An exposed phenylalanine, set on a short helix among methionines, marked the binding site on orotate phosphoribosyltransferase from Bacteroidota. A proline-containing loop and a strand lay nearby.

Target sequence: MKIAPKAELINTSDEILFNLLSDLNNLKDFLPAEKIENWSATSDSCSFKIKGLAEVGLKKVATTPNSLIYLDSFKAPFKFTLNFYLEKIEDNKTNTSFVFEANINPFMKMMLEKPLNQFFNEIIVNLKARY

Starting 94-residue minibinder: SEADLNNMRKQYSNLIIMSVKLMIKKFKEVLAKGPKEAKEIKKAIKELKDYLKKFKKLYKQKKYKEFVEYLDKNEADLVKIHDFLVEVQDEANQ

Predicted starting complex, target first:
């Protein structure tokens, strides 16, 4: 299963976005606050519960400065990856996208695809609204 | 770690159980609207309740490996039942 929300042009620099997204303490600000609980984080990891669904942990395992943040799952119902991609367009405009990817049973894919698309779309909306 | 894998399998099994419960709820909502497929919907609910009973038994016994094996064996049937739910939901909304 692969979920990639439409990329959005964010009105800030790739460096500012990279520094923001590289510190997982900041990720809470862009998650749907009404849908999560039990938030905990460091610069390199976070964990939270998606209400009525599951516990989720993310850990930063690699970066490419100003262009990529690579996150792996832990404490989750299945293994997945979450990658943020940053592309400088102008000094104050960065094309931002992310890709969620998991190897899961076709039945679970059908049940989870729409809720996860909605959850991840809210992240991009919140990020764009900040800038 | 082995504890992390066990927690992952437990959460995955719980998501499957919740998904089957949701499908039963949605079929019951459609059934309440008096659809022409009422007999087929009742049959689908019974099949889902049989799946749910087996999934719950394996979950309670902490047999998560057997749970996933049972799911994988029956995934095509569960997908077909879900496709039927989507079809009857769309018809009920016309």
């Amino acid at each position: 299963m692969k979920i990639a929300p439409k990329a959005e042009l964010i009105n800030t620099s790739d460096e500012i976005l990279f520094n923001l997204l590289s510190d997982l303490n900041n990720l809470k600000d862009f998650l749907p606050a009404e849908k999560i609980e039990n938030w905990s984080a460091t610069s390199d990891s976070c964990s939270f519960k998606i209400k009525g669904l599951a516990e989720v942990g993310l850990k930063k395992v690699a970066t490419t400065p100003n262009s990529l943040i690579y996150l792996d799952s832990f404490k989750a119902p299945f293994k997945f990856t979450l990658n943020f991609y940053l592309e400088k367009i102008e000094d104050n405009k960065t094309n931002t996208s992310f890709v969620f990817e998991a190897n899961i049973n076709p039945f679970m894919k059908m049940m989870l695809e729409k809720p996860l698309n909605q959850f991840f779309n809210e992240i991009i909306v919140n990020l764009k609204a900040r800038y | 770690s082995e504890a992390d894998l066990n927690n992952m399998r437990k959460q995955y099994s719980n998501l499957i159980i919740m998904s089957v419960k949701l499908m039963i709820k949605k079929f019951k909502e459609v059934l309440a609207k008096g659809p022409k497929e009422a007999k087929e919907i009742k049959k689908a609910i019974k099949e889902l309740k049989d799946y749910l009973k087996k999934f719950k038994k394996l979950y309670k016994q902490k047999k998560y490996k057997e749970f996933v094996e049972y799911l994988d064996k029956n995934e095509a049937d569960l997908v077909k039942i879900h496709d039927f739910l989507v079809e009857v939901q769309d018809e009920a909304n016309q």

All structures and binding effects described here were computed, and none was measured. The binder met the target through its helices 1 and 3. Mutations always refer to the binder, and each variant was compared with the parent sequence, the best design up to that point.

## Variant 1: L15E

Leu15, on helix 1, lay against target Leu53, Pro77 and Met108. L15E sharply reduced predicted binding, and the starting design remained the parent. No reliable pose emerged, probably because burying a carboxylate among nonpolar side chains costs it its water without supplying a partner.

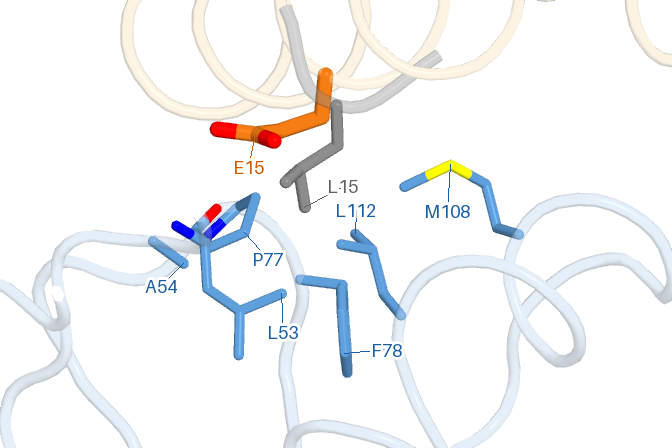
L15E near target Leu53, Pro77, Phe78 and Met108, with the old side chain gray, the new one orange and target residues blue. Throughout, dashed lines are the polar contacts of just the one model drawn; the text follows the consensus of the predictions, so the two can differ.

## Variant 2: V79E+H82F

On helix 3, Val79 touched target Phe107 and Met110, and His82 touched target Met110 and Met111. Swapping in V79E+H82F gave a much stronger predicted binder, which became the parent sequence. Both new side chains met target Pro106 and Phe107, and Phe82 also reached Met110. Binder Leu15 gained target Phe78, Met111 and Leu112. A nonpolar ring plausibly suited this patch better than histidine, although neither mutation was tested alone.

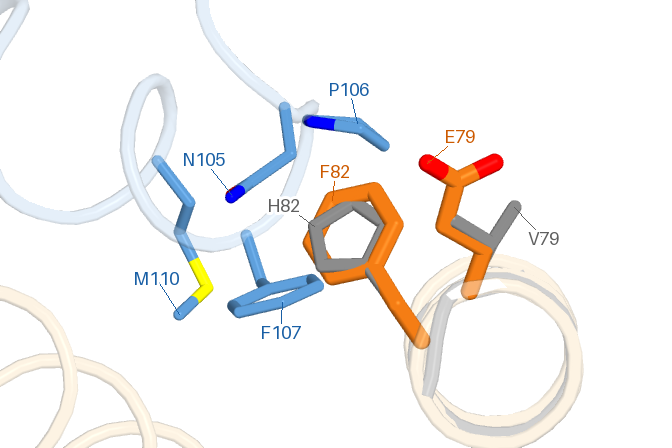
V79E+H82F near target Pro106, Phe107 and Met110, with the old binder laid onto the new pose.

## Variant 3: L78A

Binder Leu78, on helix 3, rested against target Phe107. L78A hurt predicted binding badly and was discarded. Alanine still touched target Phe107 and also Pro106, but binder Leu15 lost target Phe78 and Met111. The methyl group probably left space that the interface could close only by rearranging.

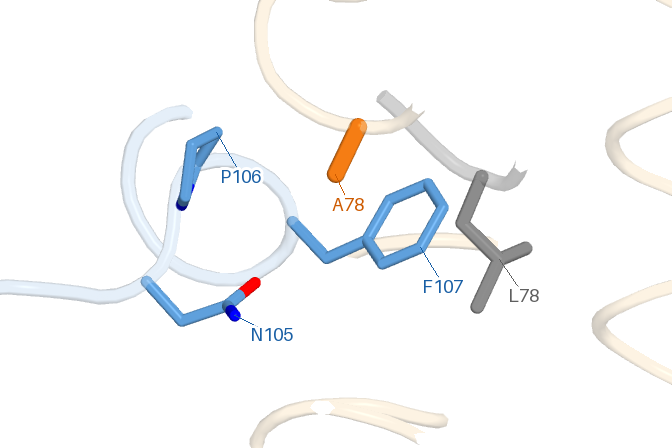
L78A beside target Pro106 and Phe107.

## Variant 4: M18R

In the parent, Met18 of helix 1 contacted target Met111. The predicted effect of M18R was an improvement, and it was carried forward. Arginine kept that contact and added a hydrogen bond to the backbone of target Gly52. Its long aliphatic stem and polar tip seemed well suited to the border between nonpolar surface and exposed backbone.

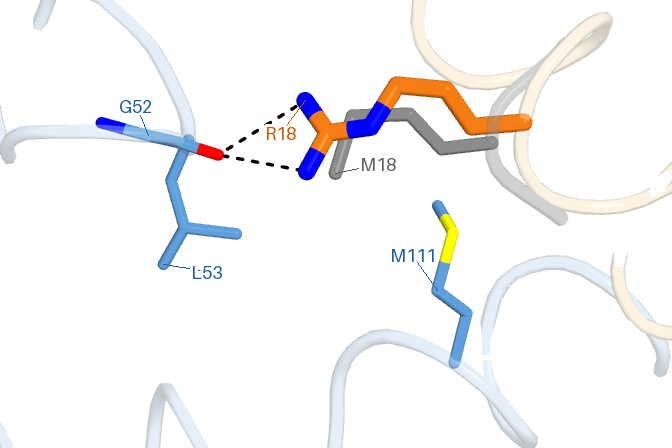
M18R with target Gly52, Leu53 and Met111.

## Variant 5: R18K+F82M

Arg18 bridged target Gly52 and Met111, while Phe82 covered target Pro106, Phe107 and Met110. R18K+F82M appeared to impair modelled binding greatly and was not kept. Lysine retained the hydrogen bond but lost target Met111, and methionine kept the ring's partners. Reduced packing at either position could have been responsible.

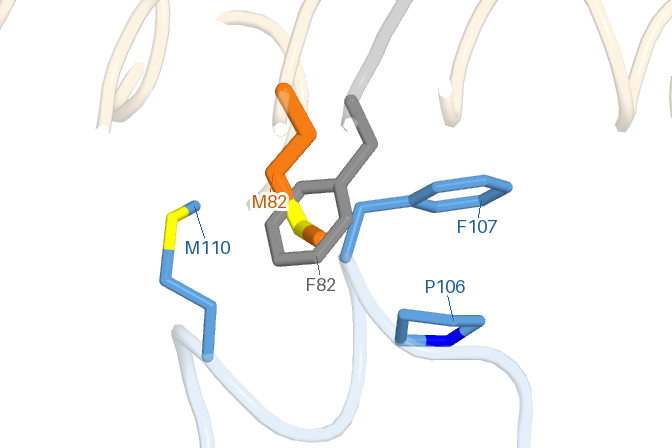
F82M against target Pro106, Phe107 and Met110.

## Variant 6: S19F

Ser19, on helix 1, sat against target Phe107, Met108 and Met111. S19F greatly lowered predicted binding, leaving the parent unchanged. The ring additionally reached target Leu112, but binder Leu15 and Arg18 both lost target Met111. Even on this hydrophobic surface, extra bulk apparently displaced useful neighbouring contacts.

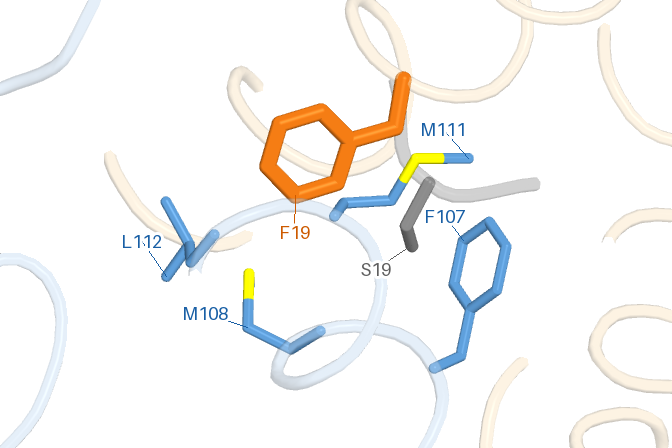
S19F among target Phe107, Met108, Met111 and Leu112.

## Variant 7: L78W

The target partner of binder Leu78 was Phe107. Introducing L78W produced a far weaker predicted binder, which was set aside. Tryptophan still met Phe107, but binder Ser19 lost target Met108 and Glu79 lost target Pro106. Together with the alanine result, this suggested a space fitted to a medium-sized side chain.

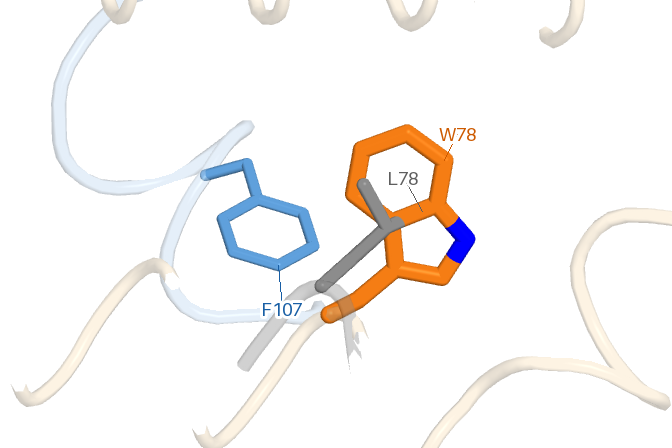
L78W next to target Phe107.

## Variant 8: F82I

Phe82 spanned target Pro106, Phe107 and Met110. F82I was highly detrimental to computed binding and was dropped. Isoleucine no longer reached target Met110, and binder Leu22 lost that contact too. Hydrophobicity alone seemed insufficient here, with the ring's reach and shape likely mattering as well.

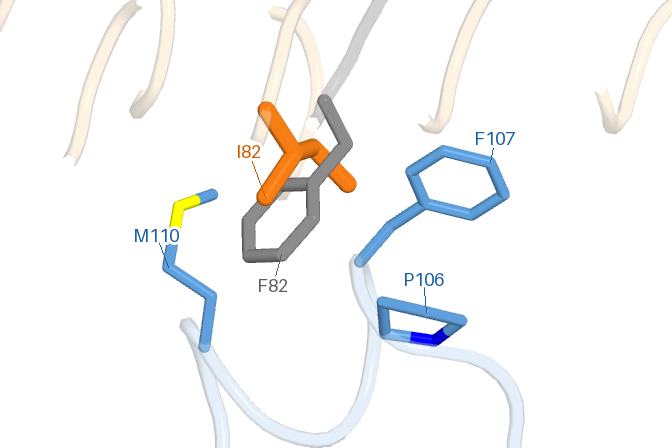
F82I with target Pro106, Phe107 and Met110.

## Variant 9: M8E+L78I

Met8, early in helix 1, touched target Lys75 and Ala76, and Leu78 touched target Phe107. The predicted effect of M8E+L78I was about neutral, so the parent stood. Glutamate kept both contacts and hydrogen-bonded to the backbone of target Lys75. Isoleucine retained target Phe107, consistent with a preference for leucine's volume at binder position 78.

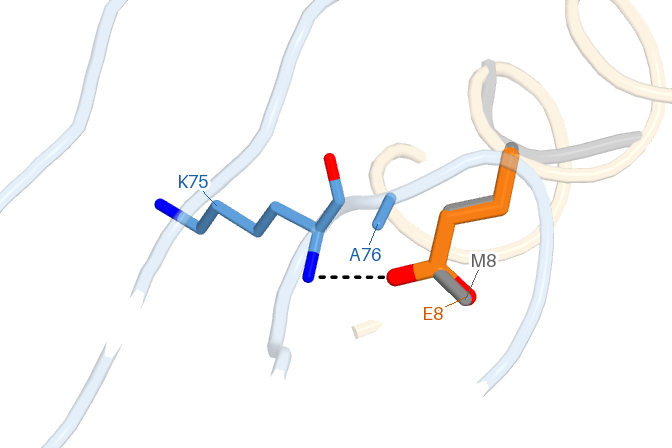
M8E beside target Lys75 and Ala76.

## Variant 10: M8E

Here only Met8, adjoining target Lys75 and Ala76, was replaced. M8E appeared to have little effect on computed binding and was not adopted. The hydrogen bond to the target Lys75 backbone formed again, perhaps gaining little because it competed with water. The result also implied that L78I had been roughly neutral in the preceding variant.

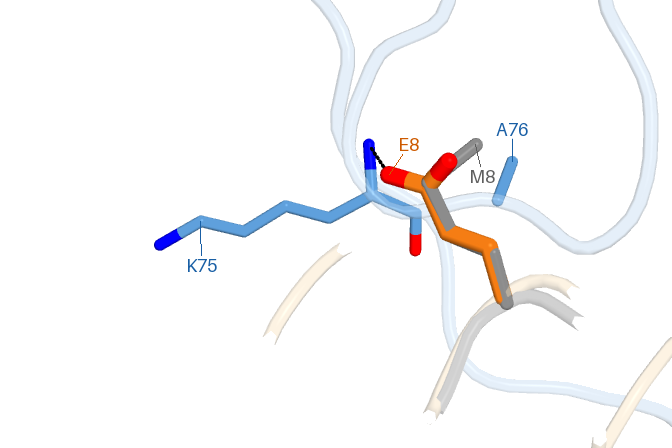
M8E with target Lys75 and Ala76.

## Variant 11: M8Y+I16T

On helix 1, Met8 bordered target Lys75 and Ala76, and Ile16 contacted target Met108. M8Y+I16T cut predicted binding steeply and was rejected. Tyrosine only grazed target Ala76 and Pro77, and threonine scarcely reached target Met108. Weaker nonpolar packing at position 16 was a plausible cause, but a poorly fitting tyrosine could not be excluded.

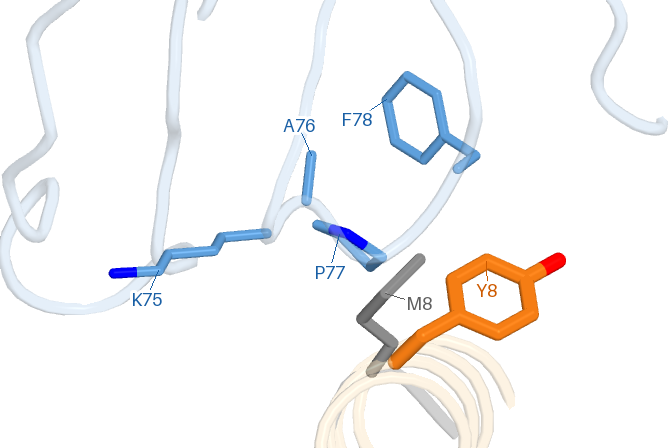
M8Y near target Lys75, Ala76, Pro77 and Phe78.

## Variant 12: E79K+F82M

Glu79 and Phe82 both touched target Pro106, and Phe82 extended to Phe107 and Met110. E79K+F82M left a much weaker predicted binder, and the parent was retained. Neither new residue held target Pro106, and lysine only brushed Phe107. F82M had now appeared in two unfavorable pairs, which cast suspicion on it without separating its effect from the charge reversal.

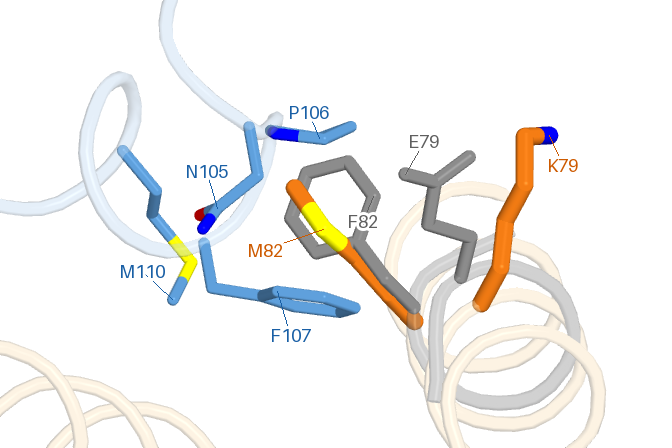
E79K+F82M near target Asn105, Pro106, Phe107 and Met110.

## Variant 13: K54E

Binder Lys54, on helix 2, made no persistent contact with the target. K54E did not appreciably change predicted binding and was not carried forward. Glutamate was likewise out of contact, which presumably made the charge reversal unimportant.

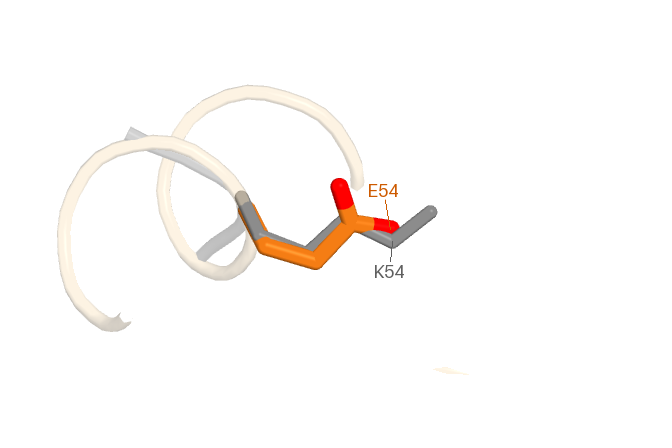
K54E, with no target residue close enough to be drawn.

## Variant 14: F82W+L85I

Phe82 lay across target Pro106, Phe107 and Met110, while Leu85, further along helix 3, grazed target Met110. The predicted effect of F82W+L85I was a large reduction, and the pair was discarded. Tryptophan kept the same partners, isoleucine made no lasting contact, and binder Ser19 lost target Met111. The larger ring may have disturbed the fit, although L85I could also have contributed.

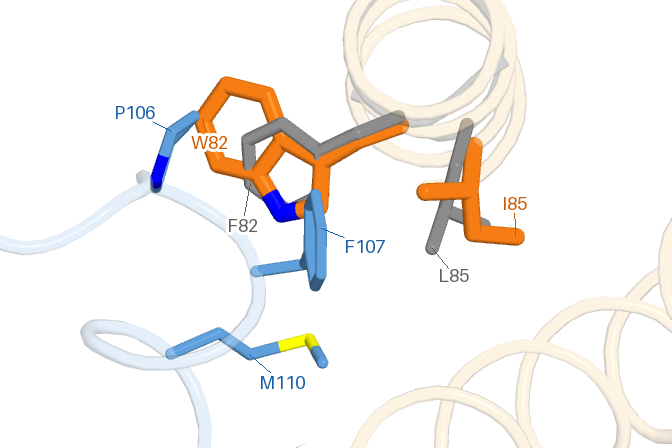
F82W+L85I near target Pro106, Phe107 and Met110.

## Variant 15: M8Q

Met8 lay along target Lys75 and Ala76. M8Q appeared to leave modelled binding essentially unchanged, and methionine was kept. Glutamine touched target Pro77 instead. As with glutamate, the result suggested that this position accepted flexible polar side chains.

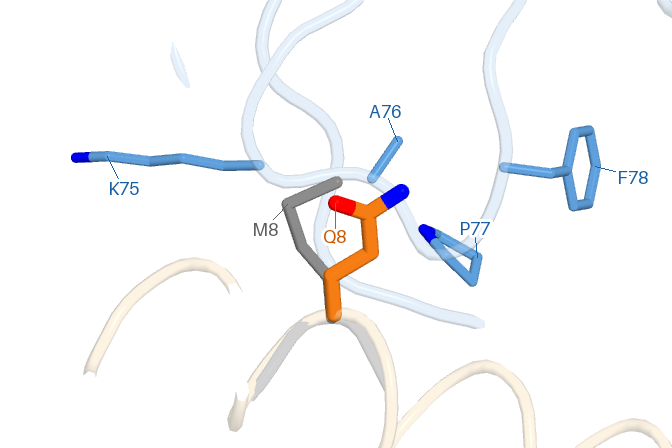
M8Q near target Lys75, Ala76, Pro77 and Phe78.

## Variant 16: E79N

Glu79 rested against target Pro106. E79N left predicted binding much as it was and did not replace the parent. Asparagine preserved the contact, so a negative charge seemed unnecessary at this position.

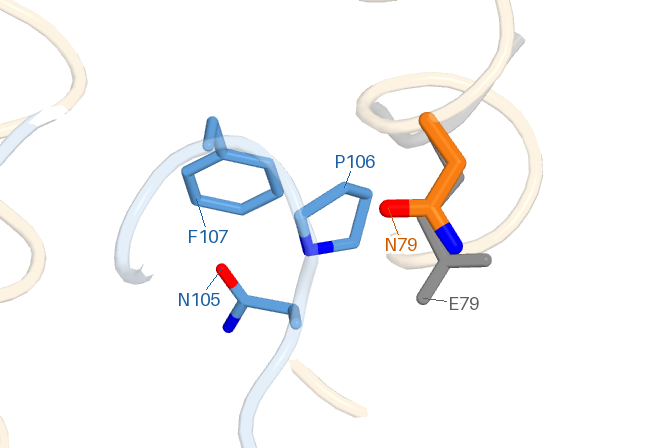
E79N beside target Asn105, Pro106 and Phe107.

## Variant 17: D4E+L22S

On helix 1, Asp4 brushed target Lys75, and Leu22 contacted target Met110 and Met111. Substituting D4E+L22S yielded a far weaker predicted binder, which was not kept. Glu4 had no stable partner, Ser22 only skimmed target Met110, and binder Ser19 lost target Met108 and Met111. Removing leucine's cover over the methionines was the likelier cause, though it was not tested separately.

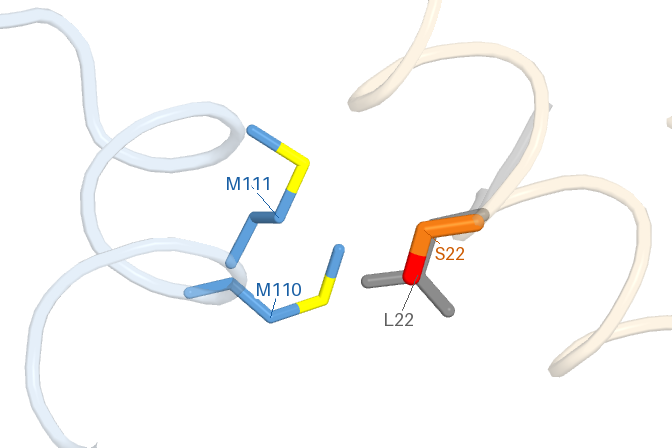
L22S near target Met110 and Met111.

## Variant 18: D4E+S19R

Asp4 lightly touched target Lys75, and Ser19 nestled against target Phe107, Met108 and Met111. D4E+S19R severely harmed predicted binding and was dropped. Glu4 again lacked a steady contact. Arginine hydrogen-bonded to the target Met111 backbone, but the pose shifted, and binder Asn7 and Gln11 lost their hydrogen bonds to target Glu55. Crowding at position 19 would agree with the S19F result, although D4E was never isolated.

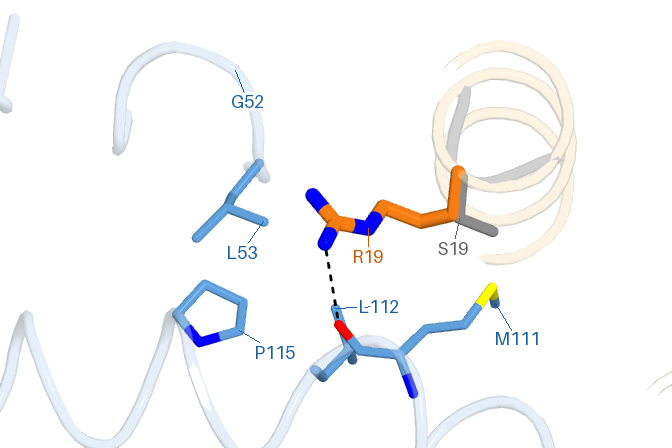
S19R near target Gly52, Met111 and Leu112, with the old binder laid onto the new pose.

## Variant 19: Q11K+L15Y

On helix 1, Gln11 touched target Ala54, Glu55 and Pro77 and hydrogen-bonded to the Glu55 backbone. Leu15 sat among target Pro77, Phe78, Met108, Met111 and Leu112. Q11K+L15Y appeared to impair computed binding drastically and was rejected. No dependable pose was obtained, so the cause remained uncertain. Tyrosine may have been too large and polar for the pocket, and lysine may not have replaced the amide's bonding.

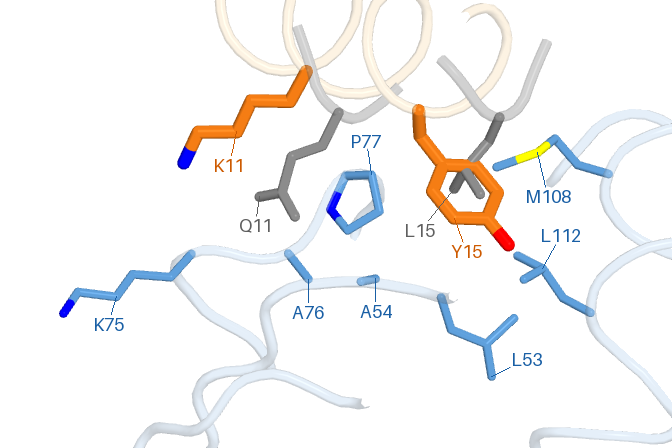
Q11K+L15Y near target Ala54, Pro77, Met108 and Leu112.

## Final design and target preferences

The best design was variant 4, carrying M18R+V79E+H82F. It had a confidently modelled interface and was predicted to bind far better than the starting design.

Final sequence: SEADLNNMRKQYSNLIIRSVKLMIKKFKEVLAKGPKEAKEIKKAIKELKDYLKKFKKLYKQKKYKEFVEYLDKNEADLEKIFDFLVEVQDEANQ

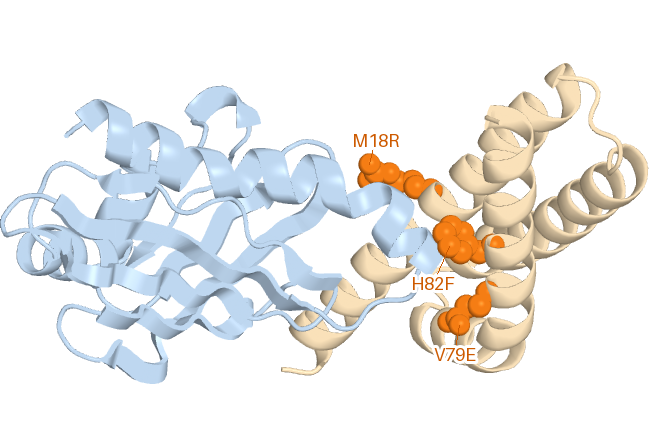
The final complex, with the target pale blue, the binder pale orange and side chains that differ from the start as orange spheres.

The predictions favored closely fitted nonpolar side chains around the target helix from Pro106 to Leu112. On binder helix 1, these were Leu15 in the pocket beside target Pro77 and Phe78 and, on evidence from paired mutations only, Ile16 and Leu22 against the target's methionines. Position 19 favored small serine. On helix 3, position 78 favored leucine or isoleucine against target Phe107, and position 82 favored phenylalanine across target Pro106, Phe107 and Met110.

At the margins, the predictions favored Arg18, which reached the target Gly52 backbone, while binder Asn7 and Gln11 supplied hydrogen bonds to target Glu55. Position 8 tolerated glutamate or glutamine, and position 79 accepted glutamate or asparagine. The changes to avoid were a buried charge at position 15, bulk at 19, a much smaller or larger residue at 78, and loss of the phenyl ring at 82.